Biochemist: The site on our target, an ABM domain-containing protein, mixes charged, polar and greasy side chains across helix, strand and loop. A binder has to displace water from that uneven surface without leaving polar groups stranded.

The target sequence is: MFARNVTFHVKPNQLKEVASKFEKEILPILRKANGFRDQITMSRNSDETVGISLWNNKAELDAYTRDTDPQVVKLLEPFITGTPDVRTYEVSASTSHKYVLAA

The starting design, a 92-residue minibinder, is: NNSPLSEEEEREARQIIREARRIIREARGRPNLSPVAQQTLRDARQALADVLRYRRLLRRQGTASEAERAELEDLLETLRNIALILAPFASA

The predicted pose of the binder on its target:
Amino acid sequence: MFARNVTFHVKPNQLKEVASKFEKEILPILRKANGFRDQITMSRNSDETVGISLWNNKAELDAYTRDTDPQVVKLLEPFITGTPDVRTYEVSASTSHKYVLAA
Amino acid sequence: NNSPLSEEEEREARQIIREARRIIREARGRPNLSPVAQQTLRDARQALADVLRYRRLLRRQGTASEAERAELEDLLETLRNIALILAPFASA
Repeated sequence: MFARNVTFHVKPNQLKEVASKFEKEILPILRKANGFRDQITMSRNSDETVGISLWNNKAELDAYTRDTDPQVVKLLEPFITGTPDVRTYEVSASTSHKYVLAA
Repeated sequence: NNSPLSEEEEREARQIIREARRIIREARGRPNLSPVAQQTLRDARQALADVLRYRRLLRRQGTASEAERAELEDLLETLRNIALILAPFASA
């Protein structure tokens, strides 16, 4: 199981609009993507947002990143500042999700 | 062919670099990039420079440890991710 960690900053006073757009438009896109397992979205000090998506394997995460994530970036662009920071991780432990390491 | 990387690793690195260069070039040609797109373009150019610099270092060295291969893979993944973020701003 692989995680995709995206960190970005939201423009002043736009957290409600971002949260609404995320629930109404972005989450449906994620739920339809092959290999999608979960999304955890967190915020700090009303401007920093971290989105963690969980994927069955690296290949499906890479396909999402290549084919689908550009649409999500376009939807979020009006609300964010700076460059989103994207990192990927192999999941070593989760209490909420059972995982199988790639054989 | 003096690369310390495998043929497959070199092929993948060249493909990531080629695609990133294409996206960066397209974005530089756009007249009205948003502030986010402009910052993303700057960061993509820096990430490309970091990849090219580290590859040159490894070629001069003539060998690559597991740690050095992992560092290059991280730099390449960073470049790929930034370029993919930049791509929608580079196209009409």

Structural biologist: Every structure and outcome here is a computed view of the interface, not a laboratory measurement. Each candidate is compared with the working design, the best one so far.

Biochemist: What happens with E77G+I85V, both in the binder's third helix?

Structural biologist: The starting design has no reliable placement on the target, so neither old residue has contacts I can name. Computed binding goes down, and the placement stays uncertain. Glycine may loosen the helix, but the two changes aren't separated.

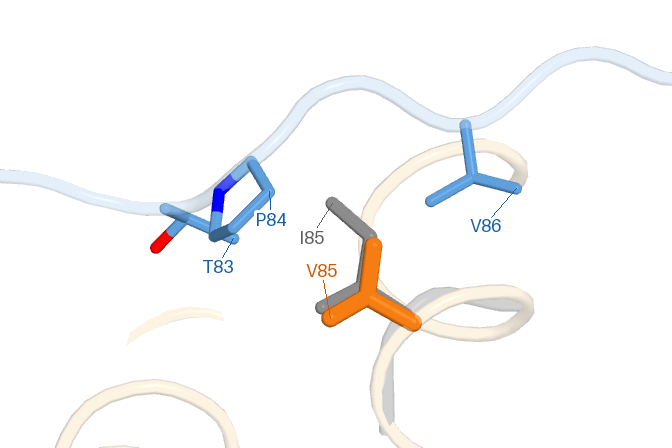
I85V near target T83, P84 and V86, with the old binder overlaid on the new pose, the old side chain gray, the new orange and target residues blue. In every panel, a dashed line is a polar contact in that particular model; the text follows the consensus of the predictions, so the two can differ.

Biochemist: And I85V+F89Q, in the same helix?

Structural biologist: Again the old contacts are unknown. This candidate is inferior by the score. Both changes remove nonpolar surface, though without a trustworthy pose that explanation is a guess.

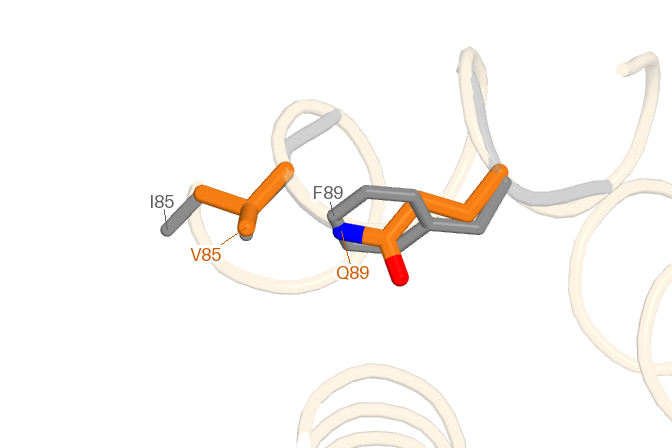
I85V+F89Q, with the old binder overlaid on the new pose and no target residue near enough to draw.

Biochemist: What about S34R+T40L, in a binder loop and the second helix?

Structural biologist: Neither S34 nor T40 has an assignable partner. Computed binding drops, and no dependable interface emerges to explain why.

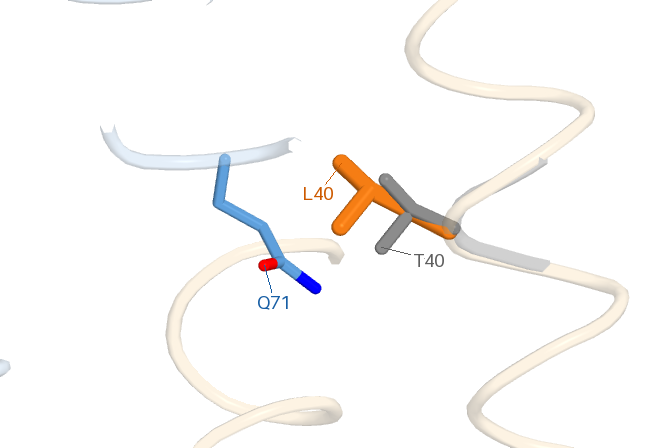
T40L near target Q71, with the old binder overlaid on the new pose.

Biochemist: Suppose only the loop changes, with S34K?

Structural biologist: The serine's partners are unknown, and lysine is inferior by the score. The binder still doesn't settle anywhere convincing.

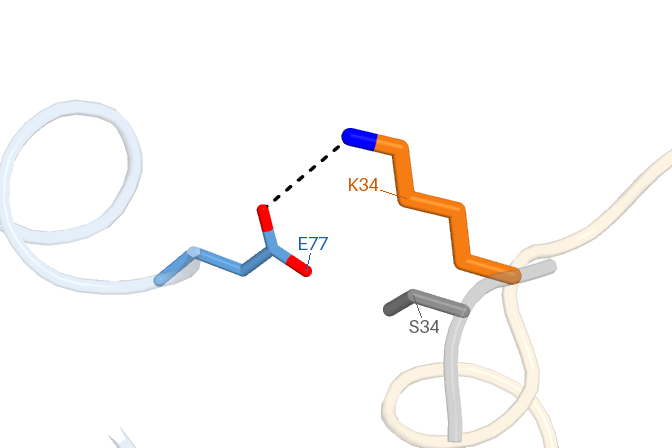
S34K beside target E77.

Biochemist: And S34R+D43Y, pairing the loop with the second helix?

Structural biologist: I can't place either original residue against the target. Computed binding goes down, with the pose still unresolved, so the start remains the working design.

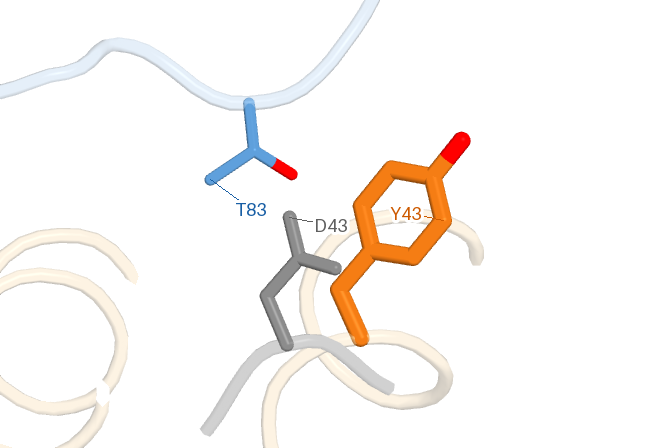
D43Y beside target T83.

Biochemist: What does P88V do in the third helix?

Structural biologist: The proline has no defined contacts either. Computed binding goes up sharply, and this becomes the working design. There is now a credible pose, with binder V88 resting against P70, V73 and K74 on a target helix. Proline lacks a backbone amide hydrogen, so replacing it may steady the binder's helix, while valine seems to fit that nonpolar patch.

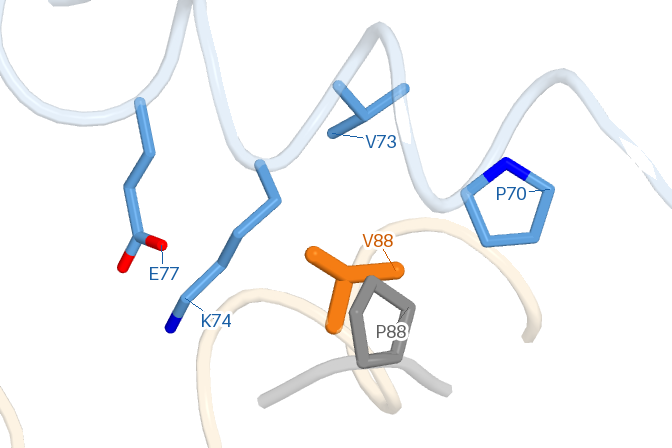
P88V with target P70, V73, K74 and E77.

Biochemist: How about I85M, a turn earlier?

Structural biologist: Binder I85 lies against target P84. The candidate is inferior by the score. Methionine reaches target V73 as well as P84, but binder F89 loses its contact with target I80. In this setting, the longer chain may disturb its neighbor's packing.

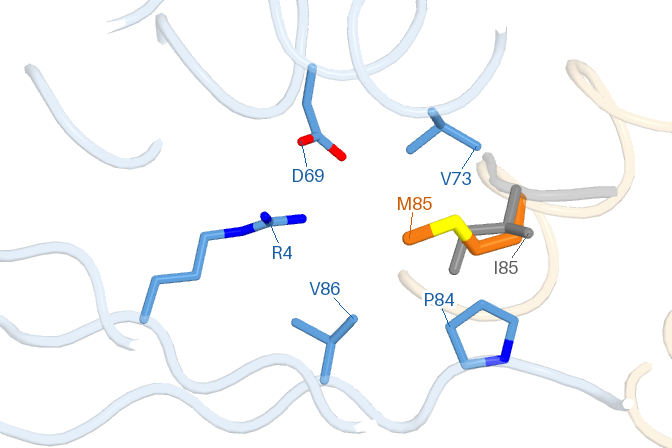
I85M among target R4, D69, V73, P84 and V86.

Biochemist: What comes of Q39A+N81E?

Structural biologist: Q39, in the second helix, grazes target G82 and T83, while N81, in the third, sits against target V86. Computed binding is essentially unchanged, so neither change is kept. Binder E81 retains that contact and forms a salt bridge with target R4, but A39 only brushes target T83, and binder F89 leaves target I80. Gains and losses may cancel.

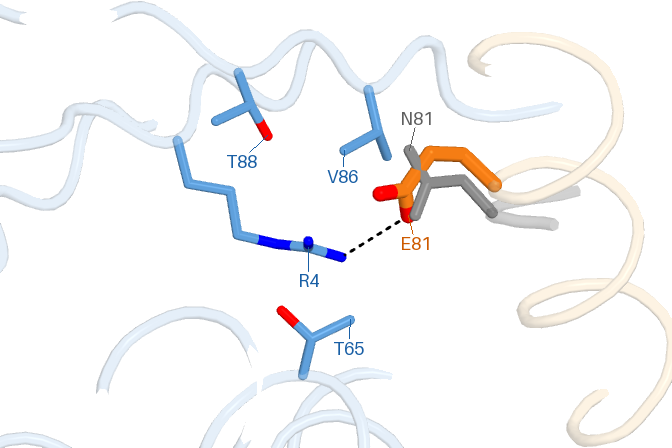
N81E with target R4, T65, V86 and T88.

Biochemist: And V36L+R45Q, both in the second helix?

Structural biologist: V36 lies on the target loop at I80, T81 and G82, and R45 has no lasting partner. The pair is superior by the score and is carried forward. L36 covers target I80 and G82, while Q45 stays unengaged. Leucine may fit the loop more snugly, but I can't divide the credit.

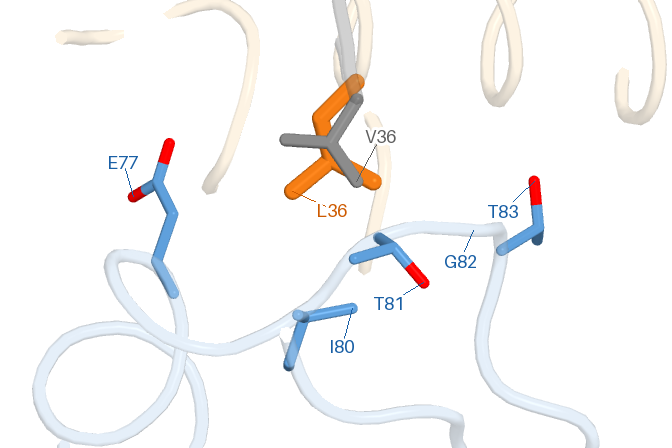
V36L beside target E77, I80, T81, G82 and T83.

Biochemist: What about V88Y?

Structural biologist: The valine touches target P70, V73 and K74. With tyrosine, computed binding goes down steeply. It keeps P70 and V73 and hydrogen-bonds to the backbone of target T65, but loses K74. The ring is probably too bulky for this patch, whatever the hydrogen bond offers.

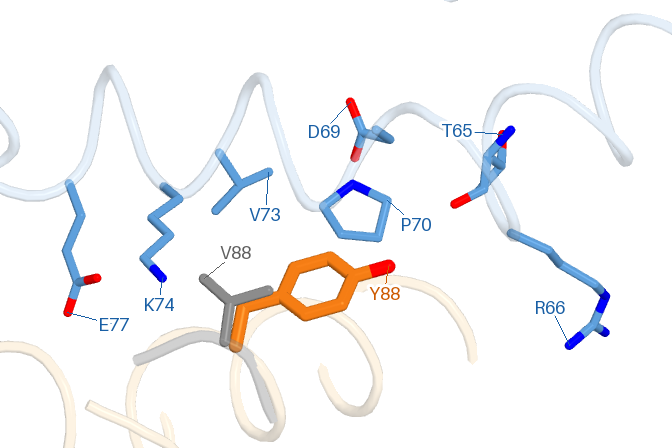
V88Y with target residues including T65, P70, V73 and K74.

Biochemist: How does L36A fare?

Structural biologist: L36 rests on target I80 and G82. This candidate is far inferior by the score. Alanine only skims those residues, and binder I82 loses target T83, although binder T40 gains a backbone hydrogen bond to it. Position 36 apparently needs enough nonpolar bulk to reach the loop.

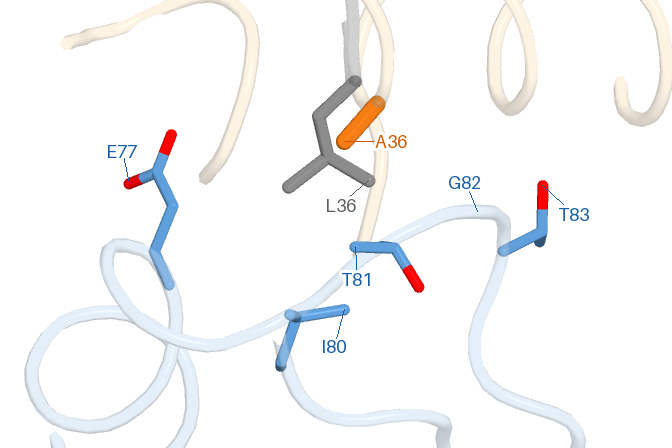
L36A near target I80, T81, G82 and T83.

Biochemist: And I82W, in the third helix?

Structural biologist: Binder I82 leans on target T83. Computed binding falls a long way. Tryptophan still touches T83 and adds a hydrogen bond to the backbone of target P84, but the binder shifts. Making room for the indole probably compromises the wider fit.

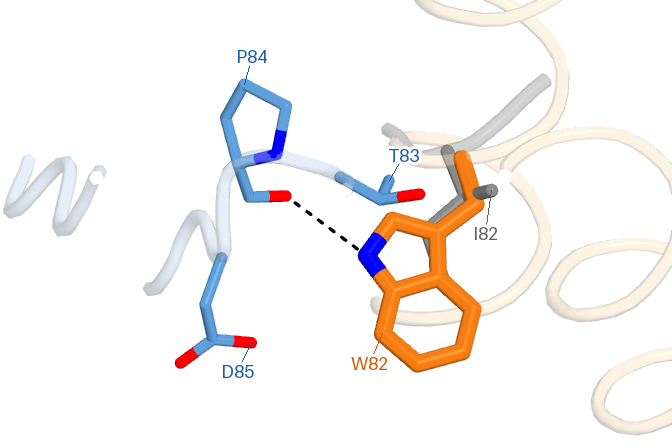
I82W with target T83, P84 and D85.

Biochemist: What happens with R80L+I85M, also in that helix?

Structural biologist: R80 has no consistent target contact, and I85 touches target P84. Computed binding goes up, and both changes join the working design. L80 lies against target R66, and M85 spans target V73, P84 and V86. Binder E19 gains a salt bridge to target R66, binder T40 settles against target T83, and binder N81 hydrogen-bonds to target R4.

Removing a positive charge near R66 plausibly helps. Since I85M alone is unfavorable in an earlier background, either leucine outweighs it or methionine's value depends on its surroundings.

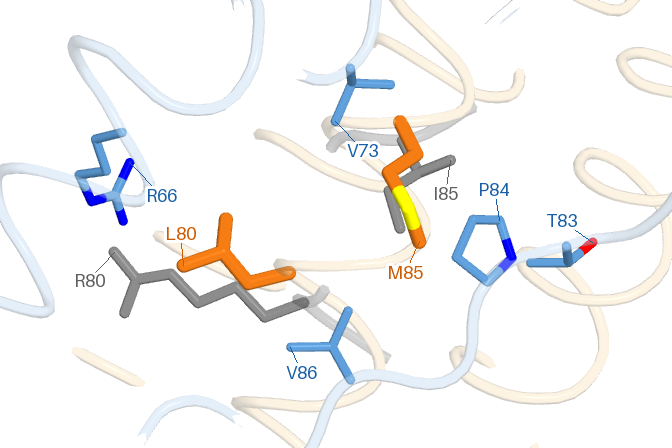
R80L+I85M with target R66, V73, T83, P84 and V86.

Biochemist: What about E73R+V88Y?

Structural biologist: Binder E73, in the third helix, has no stable partner, while V88 meets target P70, V73 and K74. The pair is far inferior by the score. R73 finds no partner either, and tyrosine again loses K74. Binder E77 and N81 gain hydrogen bonds to the target backbone, but the salt bridges to target R66 and K58 disappear, as does binder T40's packing against target T83. Tyrosine is the likelier cause, given its effect alone.

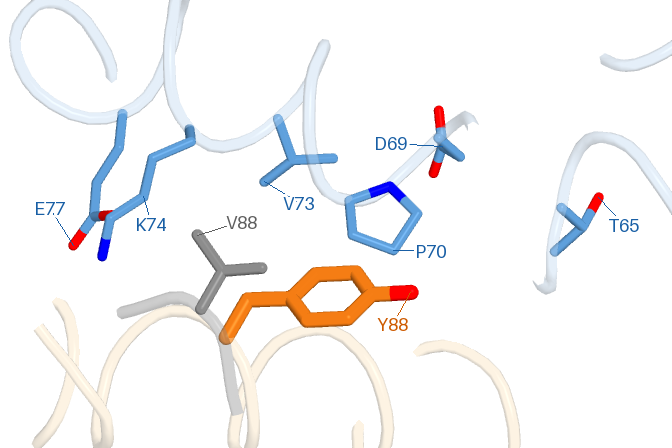
V88Y among target T65, D69, P70, V73, K74 and E77.

Biochemist: And D43E+L84F?

Structural biologist: D43 touches and hydrogen-bonds to target T83, and L84, in the third helix, sits on target T65. Computed binding goes down. E43 keeps the contact without the hydrogen bond. F84 extends to target R66, which loses binder E19 and L80. Binder Q39 gains target G82, while binder I82 loses target T83. Either the missing hydrogen bond or crowding around R66 could be responsible.

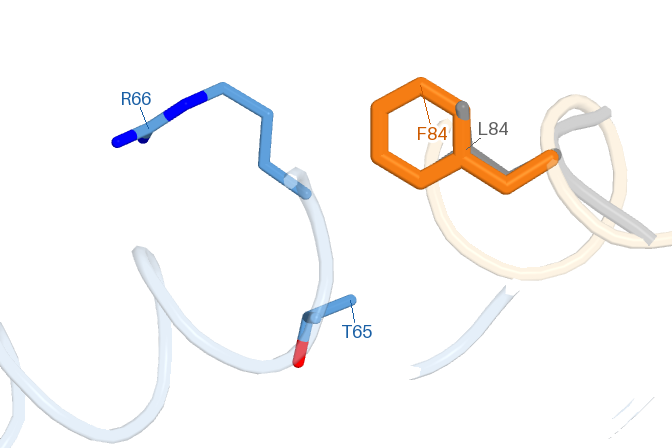
L84F beside target T65 and R66.

Biochemist: How does Q39W+E73Q compare?

Structural biologist: Q39 only brushes target T83, and E73 remains unengaged. The candidate is inferior by the score. W39 also just brushes T83 and Q73 has no regular partner, so the contacts don't explain the decline.

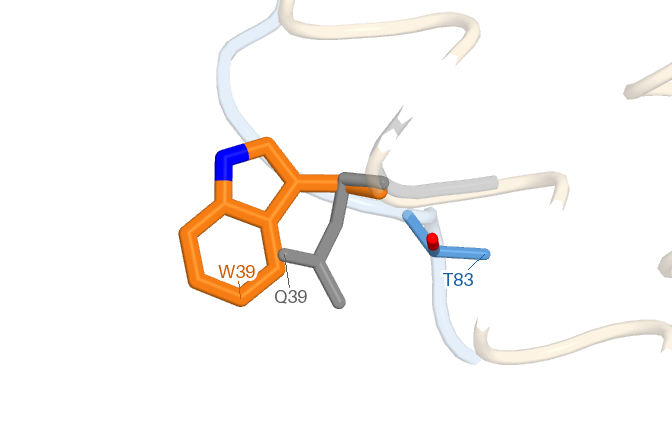
Q39W beside target T83.

Biochemist: And Q39W alone?

Structural biologist: Starting from the same glancing contact with target T83, computed binding goes down. Tryptophan now lies against target G82, so it is unfavorable even without E73Q and despite a closer contact. The reason isn't evident.

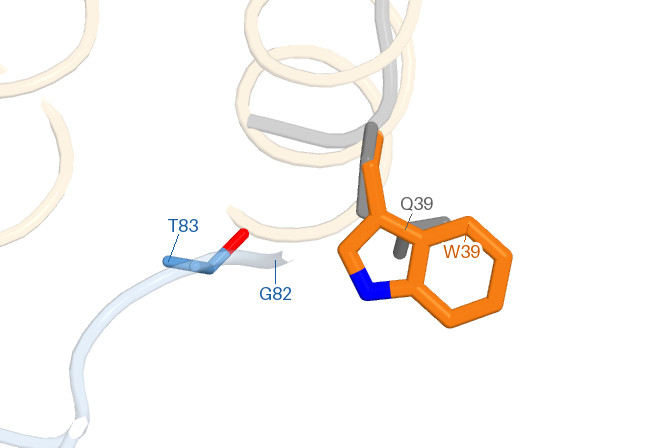
Q39W with target G82 and T83.

Biochemist: What does V88I do?

Structural biologist: Valine sits against target P70, V73 and K74. Isoleucine is inferior by the score. It keeps those partners, and binder T78 and S91 gain hydrogen bonds to target R87 and K74, respectively. However, binder E19 loses its salt bridge to target R66, and binder T40 and D43 no longer pack against target T83. One extra carbon may be enough to tilt the interface.

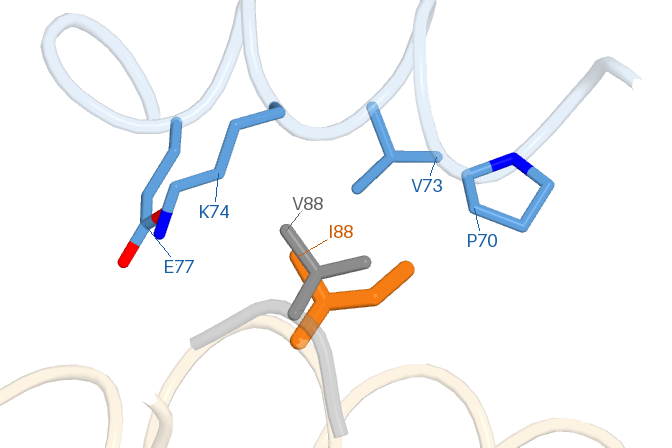
V88I with target P70, V73, K74 and E77.

Biochemist: What about M85Y+F89K?

Structural biologist: M85 covers target V73, P84 and V86, and F89 covers target V73, E77 and P84. Computed binding goes down sharply, and the binder can no longer be placed reliably. A rigid ring and a new charge probably disrupt this shared nonpolar patch, though their effects aren't separated.

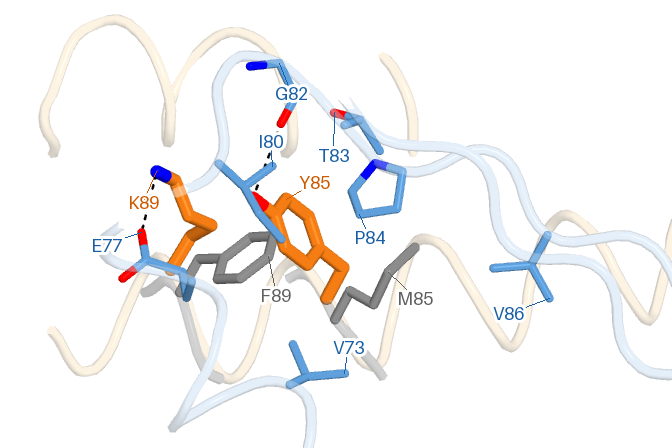
M85Y+F89K with target residues including V73, E77, P84 and V86.

Biochemist: Which design comes out best overall?

Structural biologist: The one carrying V36L+R45Q+R80L+I85M+P88V. It is far superior to the start by the score, and its interface is confidently predicted.

Its sequence is: NNSPLSEEEEREARQIIREARRIIREARGRPNLSPLAQQTLRDAQQALADVLRYRRLLRRQGTASEAERAELEDLLETLLNIALMLAVFASA

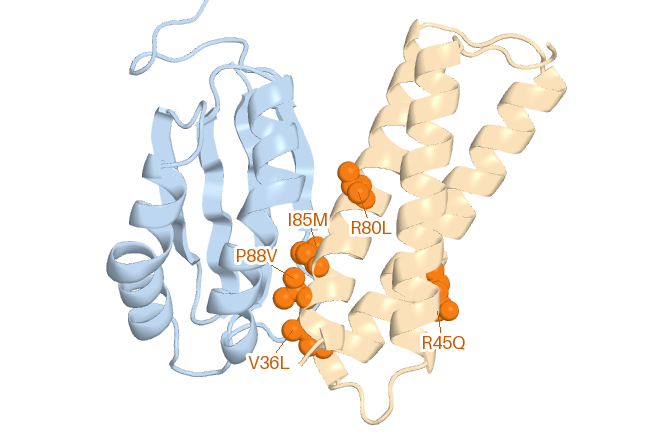
The final complex, with the target pale blue, the binder pale orange and side chains that differ from the start as orange spheres.

Biochemist: So what does this target want from a binder?

Structural biologist: The predictions favor a closely fitted nonpolar center. The clearest preference is for compact valine at binder position 88, against target P70, V73 and K74. Beside it, binder M85 and F89 cover target V73 and P84. Binder position 36 needs a side chain like leucine to reach target I80 and G82, while binder I82 and L84 rest on target T83 and T65. Binder L80, against target R66, is supported only in combination with M85.

Around that center, the favored model has matched polar partners. Binder T40 and D43 hydrogen-bond to target T83, and binder N81 to target R4, while binder E19 and E77 pair with target R66 and K58.

The predictions argue against proline, tyrosine or even isoleucine at binder position 88, alanine at 36, tryptophan at 39 or 82, and tyrosine at 85 combined with lysine at 89. They favor preserving the overall fit, since an added hydrogen bond or salt bridge can come with lost packing elsewhere.